Biochemist: The target is a RidA family protein from Pseudomonadota: MSITRYESSAVYSKVTEANGMVFTAGVIPTDLARDVTGQTSEVLAEIDRLLALAGTDKSKVVQATVWLNDIRHRDGMNTAWSAWLGGKDAPARACVEAKLIDPRMLVEISVVAVK

The starting antibody Fv, numbered sequentially along each chain, is: VH: EVQLVESGGGLVQPGGSLRLSCAASGFTISDFYMNWVRQAPGKGLEWVGEIKNEDLDFTTHYAESVKGRFTISRDDSKNSLYLQMNSLKTEDTAVYYCARLLYLFEFERDEEYYKAPWGQGTTVTVSS VL: DIVMTQTPLSLSVTPGQPASISCKSSQSLQKGRSPILLNWVLQKPGQSPQRLIYEASNRASGVPDRFSGSGSGTDFTLKISRVEAEDVGVYYCMQLASRYTFGQGTKLEIK

This is the structural model for those sequences.
């Protein structure tokens, strides 16, 4: 078994790949002035980019974890999430509340995809 | 002791460039966002910009008055923050401070009796 | 950008008396249960600014308990219950919710 790593730092990789499975790190927004829908759209666009590095795409996502800094942001997150999915290929998803590292950061998402 | 020390200020003509430095000691900047704030003579405080840490890919955010002309960078291995100022205008004349501004939940352990989240400032004068 | 408006811009206080400074934002700083990113900063004469209050109501370490911050939405207040001579300087509110902006400052002087 070999592990391929993409965009690594000393403490984490943004993407890892093993045994035909692709894992993203927790992906966080950088434009923190946007509302939760806007932050989620940015995060999902970055996930698209990361999946493409490993040769897969959102239609192949099997599992997703969504962390919200306030669970009441779920409807705003779902607006961007539904637009990203386009009515297709919904993964197994957990959506929970957690403190995120920056108080302006409203959402963080990690996905697992197959190739 | 937690300390920020700015340097590189001076006199420059309109249209010129200047590079400011900020050296941190007593803490490592790698866990923090870092900021530049300025104060024109006899005026209030004005935020200039922020550079995030590695977790946010070192992205930057600027006040509209300096966007496109100023660039913030950092070198975490040297524990240092920088401000490159291009196309300087007379209204950029100010004391420039480096600072930690935003509390980050995991990393904000700074005790205020350490005195450290703002430097002492360096003066930039833009005049013809 | 979010405009921060302080009132008054100047305040002259007899020692031992209370002082109150208002700060209003042009947009709500409230995002659900997220902390309200509103700080108060004091710049004493000839010194660099220092953090006084963070997240609207939390005193920074070493700040005397005669200082208190309050407010929500767009309206915020800094109160000093009994002004002392060492409290002179310029007080700024600032928001950190987007491109950071400061109020105009309130100069506190002793009568």

Structural biologist: All structures and effects here are computer predictions, with nothing measured in a lab.

Biochemist: What does heavy-chain p.Glu54Gln do?

Structural biologist: The predicted effect is neutral. Glu54, in CDR-H2, only grazes target Ser9 and Tyr12, and glutamine makes no lasting contact, so the charge seems to matter little. The starting design remains the parent, the best so far, against which the next mutant is judged.

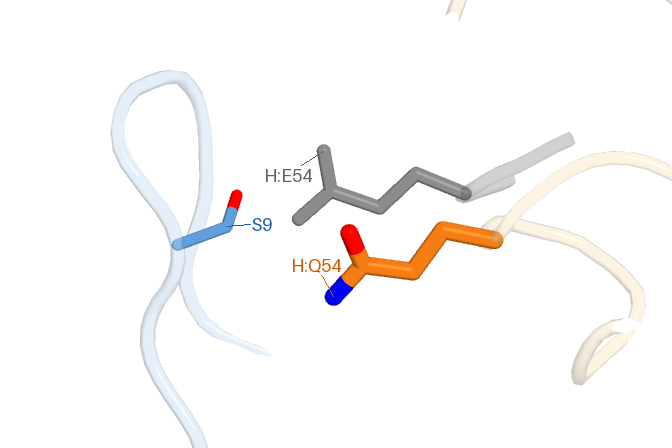
Heavy-chain p.Glu54Gln near target Ser9, with the old side chain gray, the new one orange and the target blue. The close-ups each come from a single predicted structure, whose polar contacts are dashed; the text counts only contacts that most of the models share.

Biochemist: And light-chain p.Arg33Lys with p.Leu96Glu?

Structural biologist: A large predicted gain, and this mutant becomes the parent. In CDR-L1, Arg33 forms salt bridges with target Asp70 and Glu97 but lies near the target's positive Arg72. The shorter lysine keeps the Glu97 bridge and still rests against Asp70, perhaps with less repulsion. Light-chain residue 96 only skims target Arg104 before and after, and I can't divide the credit between the changes.

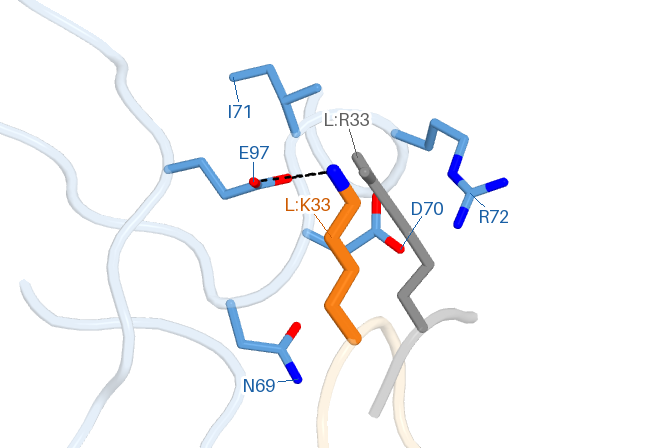
Light-chain p.Arg33Lys beside target Asp70, Arg72 and Glu97.

Biochemist: What about heavy-chain p.Leu102Asp and p.Phe105Ile, plus light-chain p.Glu96Trp?

Structural biologist: Together they are predicted to stabilize the complex, so all pass into the new parent. In CDR-H3, Leu102 lies against target Pro103 and Arg104; aspartate gives up the proline but adds a salt bridge to the arginine. Heavy-chain Ile105 loses phenylalanine's contact with target Asp102 and forms a backbone hydrogen bond with target Ile101. In CDR-L3, the broad Trp96 ring covers target Pro103 and Arg104, where glutamate hardly engages.

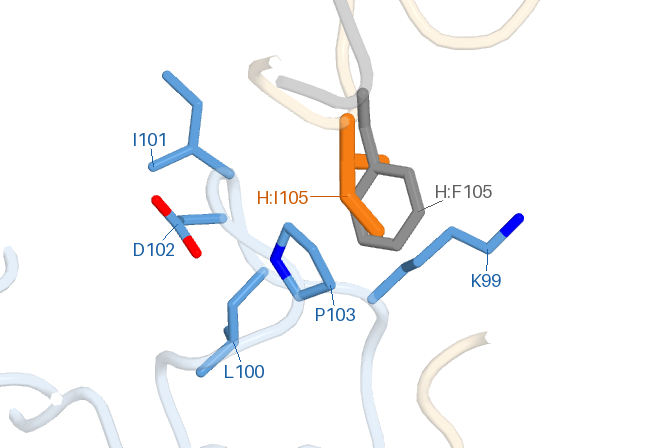
Heavy-chain p.Phe105Ile along the target loop from Lys99 to Pro103.

Biochemist: How does light-chain p.Trp96Ile fare?

Structural biologist: It is expected to reduce affinity, so tryptophan stays. Ile96 makes a backbone hydrogen bond to target Arg104 but loses the packing against that residue and Pro103. A flat aromatic face probably suits proline and arginine better than a small branched side chain does.

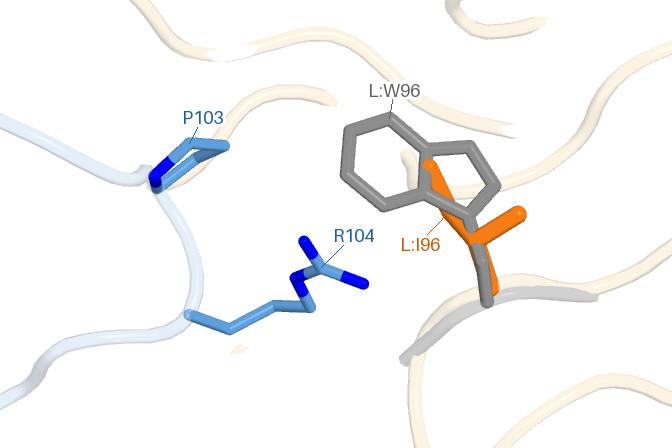
Light-chain p.Trp96Ile next to target Pro103 and Arg104.

Biochemist: Take heavy-chain p.Leu56Val, p.Leu104Tyr and p.Glu106Ser together.

Structural biologist: The predicted effect is negative, and the parent stands. Leu56, in CDR-H2, reaches target Ile28, Thr30, Leu32 and Met105; the shorter valine misses Leu32 and Met105. In CDR-H3, Tyr104 sits more closely against target Ile101 and Asp102, while Ser106 loses glutamate's contact with Ile101. The lost packing may outweigh what tyrosine adds.

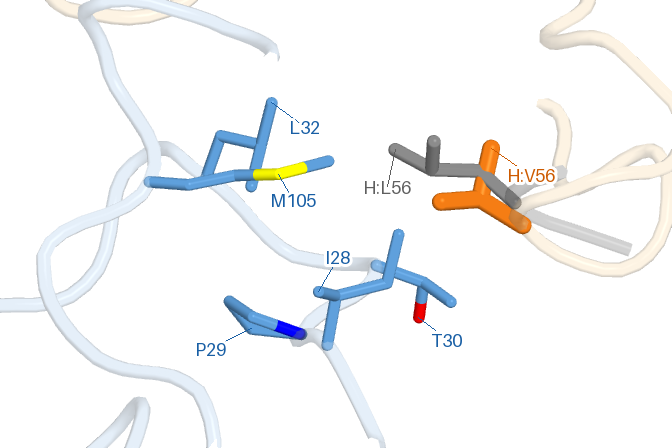
Heavy-chain p.Leu56Val among target Ile28, Thr30, Leu32 and Met105.

Biochemist: What happens with heavy-chain p.Ile105Phe?

Structural biologist: It is expected to enhance affinity, and this mutant is now the parent. Phenylalanine keeps isoleucine's contacts with target Lys99, Ile101 and Pro103, including the backbone hydrogen bond, and reaches target Asp102 again. The ring seems to cover this loop more fully. That suggests the earlier triple mutant owes its gain to one or both of its other changes.

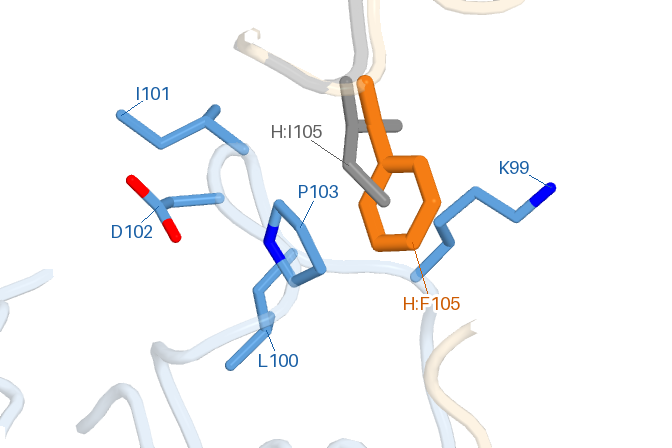
Heavy-chain p.Ile105Phe with target Lys99, Ile101, Asp102 and Pro103.

Biochemist: And heavy-chain p.Asp55Tyr with p.Thr59His?

Structural biologist: A predicted loss, so neither is kept. In CDR-H2, Asp55 only brushes target Tyr12 and Ile28, whereas tyrosine settles against both and Ile101. Histidine meets target Thr30 as threonine does. Contact increases, which leaves the loss unexplained.

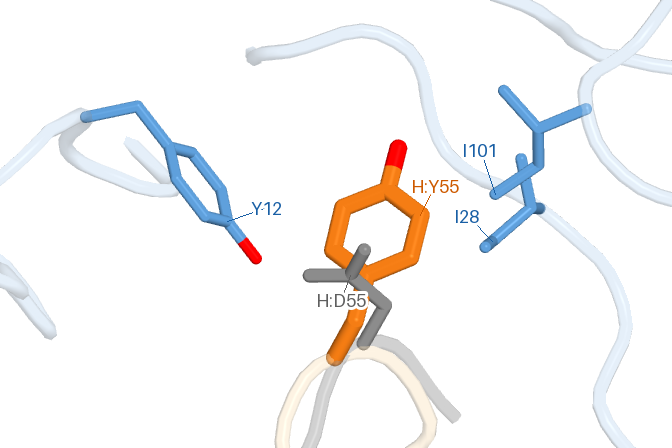
Heavy-chain p.Asp55Tyr near target Tyr12, Ile28 and Ile101.

Biochemist: What of light-chain p.Lys33Arg and p.Ala97Leu?

Structural biologist: The pair is predicted to destabilize the complex and is set aside. Arginine keeps the bridge to target Glu97 but again puts positive charge near target Arg72, consistent with repulsion. Leu97, in CDR-L3, adds only a glancing contact with target Ala33, though its bulk could share the blame.

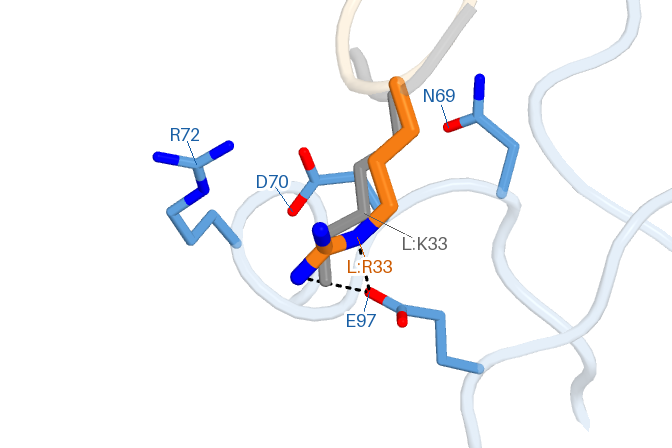
Light-chain p.Lys33Arg beside target Asp70, Arg72 and Glu97.

Biochemist: How about light-chain p.Arg99Thr?

Structural biologist: A large predicted loss, so arginine stays. Arg99, in CDR-L3, forms a salt bridge with target Asp31. The short, neutral threonine cannot replace it and merely grazes target Ala33. With nothing else changed, that charge pair looks important.

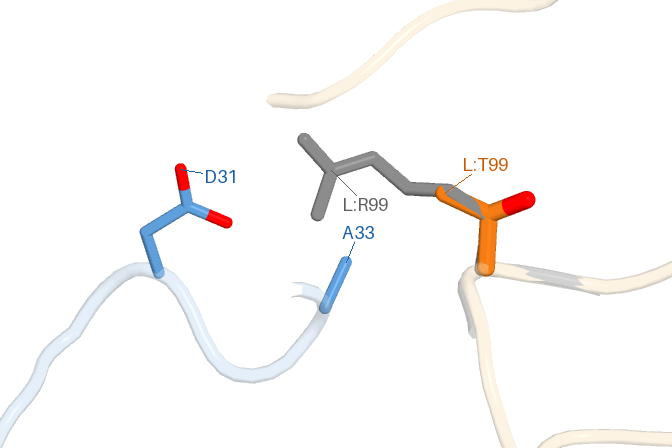
Light-chain p.Arg99Thr with target Asp31 and Ala33.

Biochemist: Suppose heavy-chain p.Asp57Ser comes with light-chain p.Ser34Thr and p.Pro35Val.

Structural biologist: That is expected to reduce affinity, leaving the parent in place. Heavy-chain Asp57 pairs with the positive charge of target Lys14, which serine hardly reaches. The CDR-L1 positions meet target Pro103 much as before, so the missing salt bridge is the likeliest cause, though it isn't tested alone.

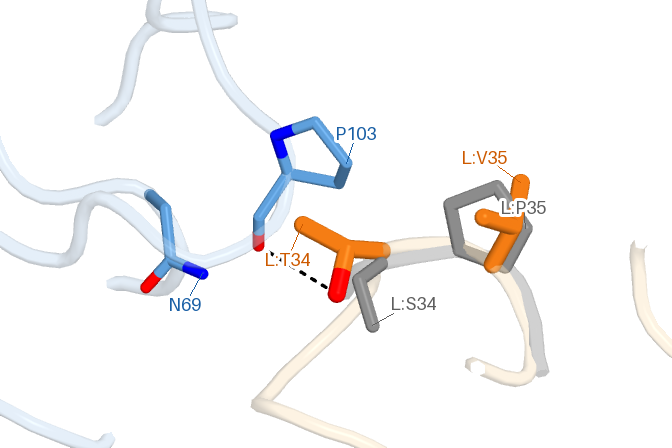
Light-chain p.Ser34Thr and p.Pro35Val near target Asn69 and Pro103.

Biochemist: What do light-chain p.Leu37Phe, p.Trp96Tyr and p.Ser98Phe do?

Structural biologist: Their predicted effect is negative, and none carries forward. Phe37 extends leucine's contact with target Pro103 to Arg104, but Tyr96 trades tryptophan's packing against both for a backbone hydrogen bond to Arg104. Residue 98 stays on the fringe, by target Ala33. Heavy-chain Phe105 also loses target Lys99 and its hydrogen bond to Ile101. A smaller aromatic ring may not suffice at light-chain position 96.

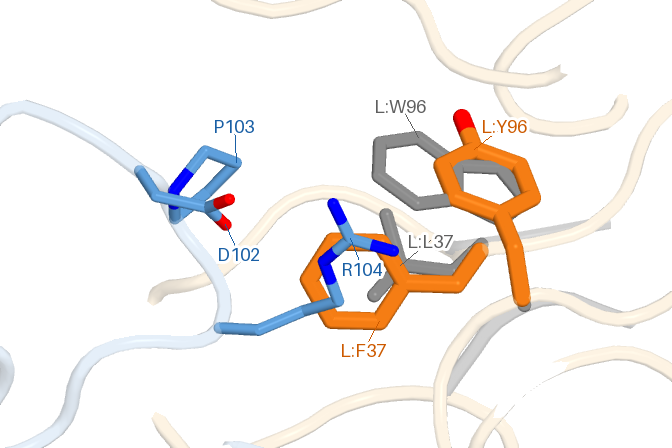
Light-chain p.Trp96Tyr and p.Leu37Phe around target Asp102, Pro103 and Arg104.

Biochemist: And heavy-chain p.Phe105Met with light-chain p.Arg99Ile?

Structural biologist: They are predicted to destabilize the complex, so the parent holds. Methionine preserves phenylalanine's contacts, while isoleucine, like threonine, gives up the bridge to target Asp31. A salt bridge appears between heavy-chain Glu50 and target Arg104, which might be why this loss is milder than threonine's.

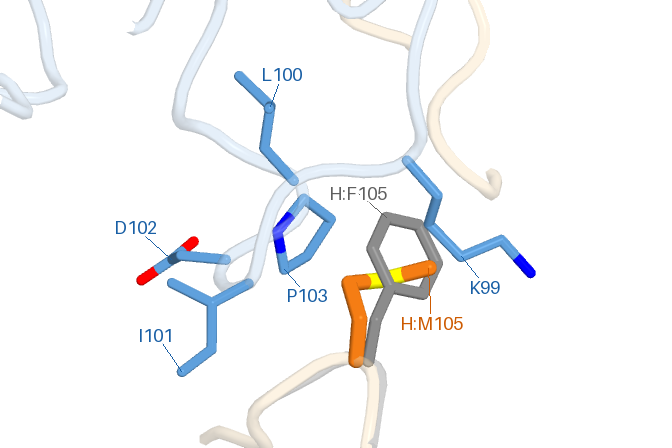
Heavy-chain p.Phe105Met along target Lys99 to Pro103.

Biochemist: Consider heavy-chain p.Asp55Leu with light-chain p.Ala60Asp and p.Ala97Val.

Structural biologist: That mutant shows a predicted loss and is dropped. Leucine makes firmer contact than aspartate, against target Ile28 and Ile101. Light-chain residue 60 has no stable contact either way, and Val97 stays peripheral. Elsewhere, target Arg104 loses its salt bridge with heavy-chain Asp102 and its packing with light-chain Lys31, so the cost may be indirect.

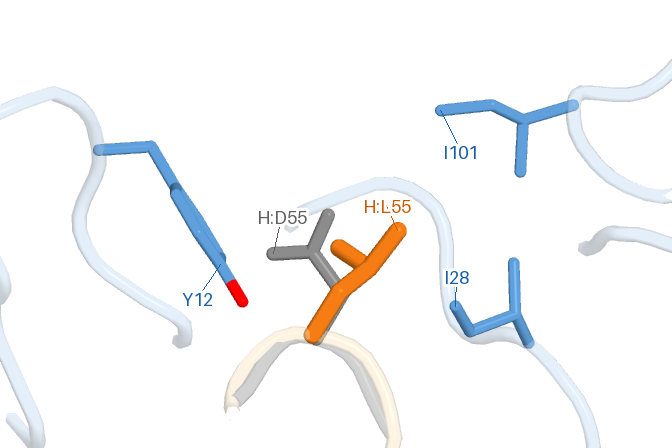
Heavy-chain p.Asp55Leu near target Tyr12, Ile28 and Ile101.

Biochemist: What about heavy-chain p.Tyr33Arg with light-chain p.Ser34Ile and p.Ala97Tyr?

Structural biologist: They are expected to reduce affinity sharply, and the parent is unchanged. Tyr33, in CDR-H1, hydrogen-bonds to target Asp102. Arginine makes a salt bridge there but approaches target Arg104, while heavy-chain Asp102 ends up near target Asp102. Those like charges may outweigh the bridge. Light-chain Ile34 adds contact with target Asn69 and Tyr97 remains marginal, but either could contribute.

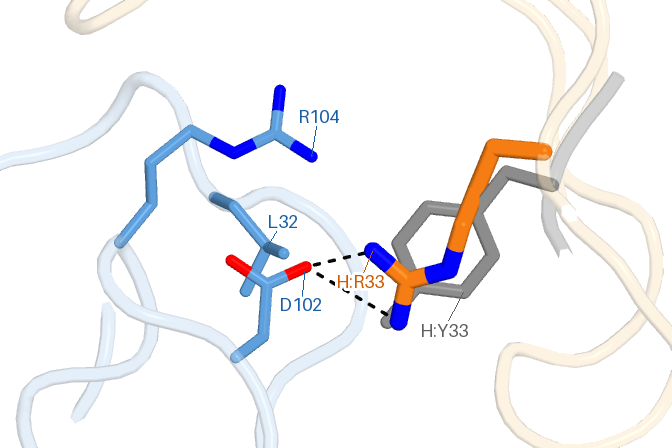
Heavy-chain p.Tyr33Arg among target Leu32, Asp102 and Arg104.

Biochemist: How does light-chain p.Ala97Gly fare?

Structural biologist: The predicted effect is strongly negative, so alanine stays. Both residues only skim target Leu32 and Arg104, yet with glycine, light-chain Lys31 loses its hydrogen bonds to target Leu32 and Asn69 and its packing against Arg104. Glycine's flexibility may unsettle CDR-L3 and the neighboring CDR-L1.

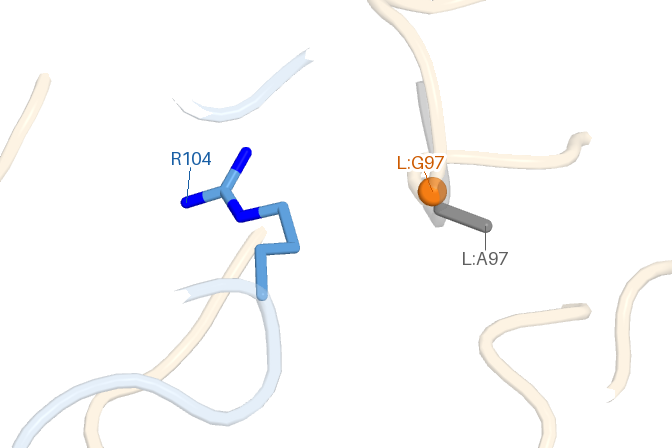
Light-chain p.Ala97Gly beside target Arg104.

Biochemist: Which design is best overall?

Structural biologist: The one with heavy-chain p.Leu102Asp and light-chain p.Arg33Lys and p.Leu96Trp, a large predicted gain over the start: VH: EVQLVESGGGLVQPGGSLRLSCAASGFTISDFYMNWVRQAPGKGLEWVGEIKNEDLDFTTHYAESVKGRFTISRDDSKNSLYLQMNSLKTEDTAVYYCARLDYLFEFERDEEYYKAPWGQGTTVTVSS VL: DIVMTQTPLSLSVTPGQPASISCKSSQSLQKGKSPILLNWVLQKPGQSPQRLIYEASNRASGVPDRFSGSGSGTDFTLKISRVEAEDVGVYYCMQWASRYTFGQGTKLEIK

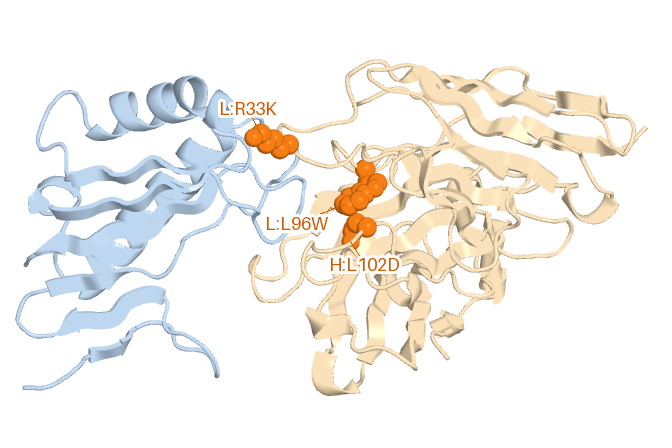
The whole final complex, with the target pale blue, the binder pale orange and side chains that differ from the start as orange spheres.

Biochemist: So what does this target want from a binder?

Structural biologist: The predictions favor covering the target's Lys99 to Arg104 loop with large aromatic rings, heavy-chain Phe105 and light-chain Trp96. Polar partners accompany them: heavy-chain Tyr33 for target Asp102, and heavy-chain Asp102 for target Arg104.

Around that loop they favor complementary charges, most clearly light-chain Arg99 for target Asp31. Combined changes also point to light-chain Lys33 for target Glu97, heavy-chain Asp57 for target Lys14, and the hydrophobic reach of heavy-chain Leu56 toward target Ile28 and Leu32.

They disfavor breaking those salt bridges, placing arginine close to target Arg72 or Arg104, and putting glycine at light-chain position 97. Larger residues there, or hydrophobic ones at heavy-chain position 55, appear only in combinations with predicted losses, so extra contact alone is a poor guide.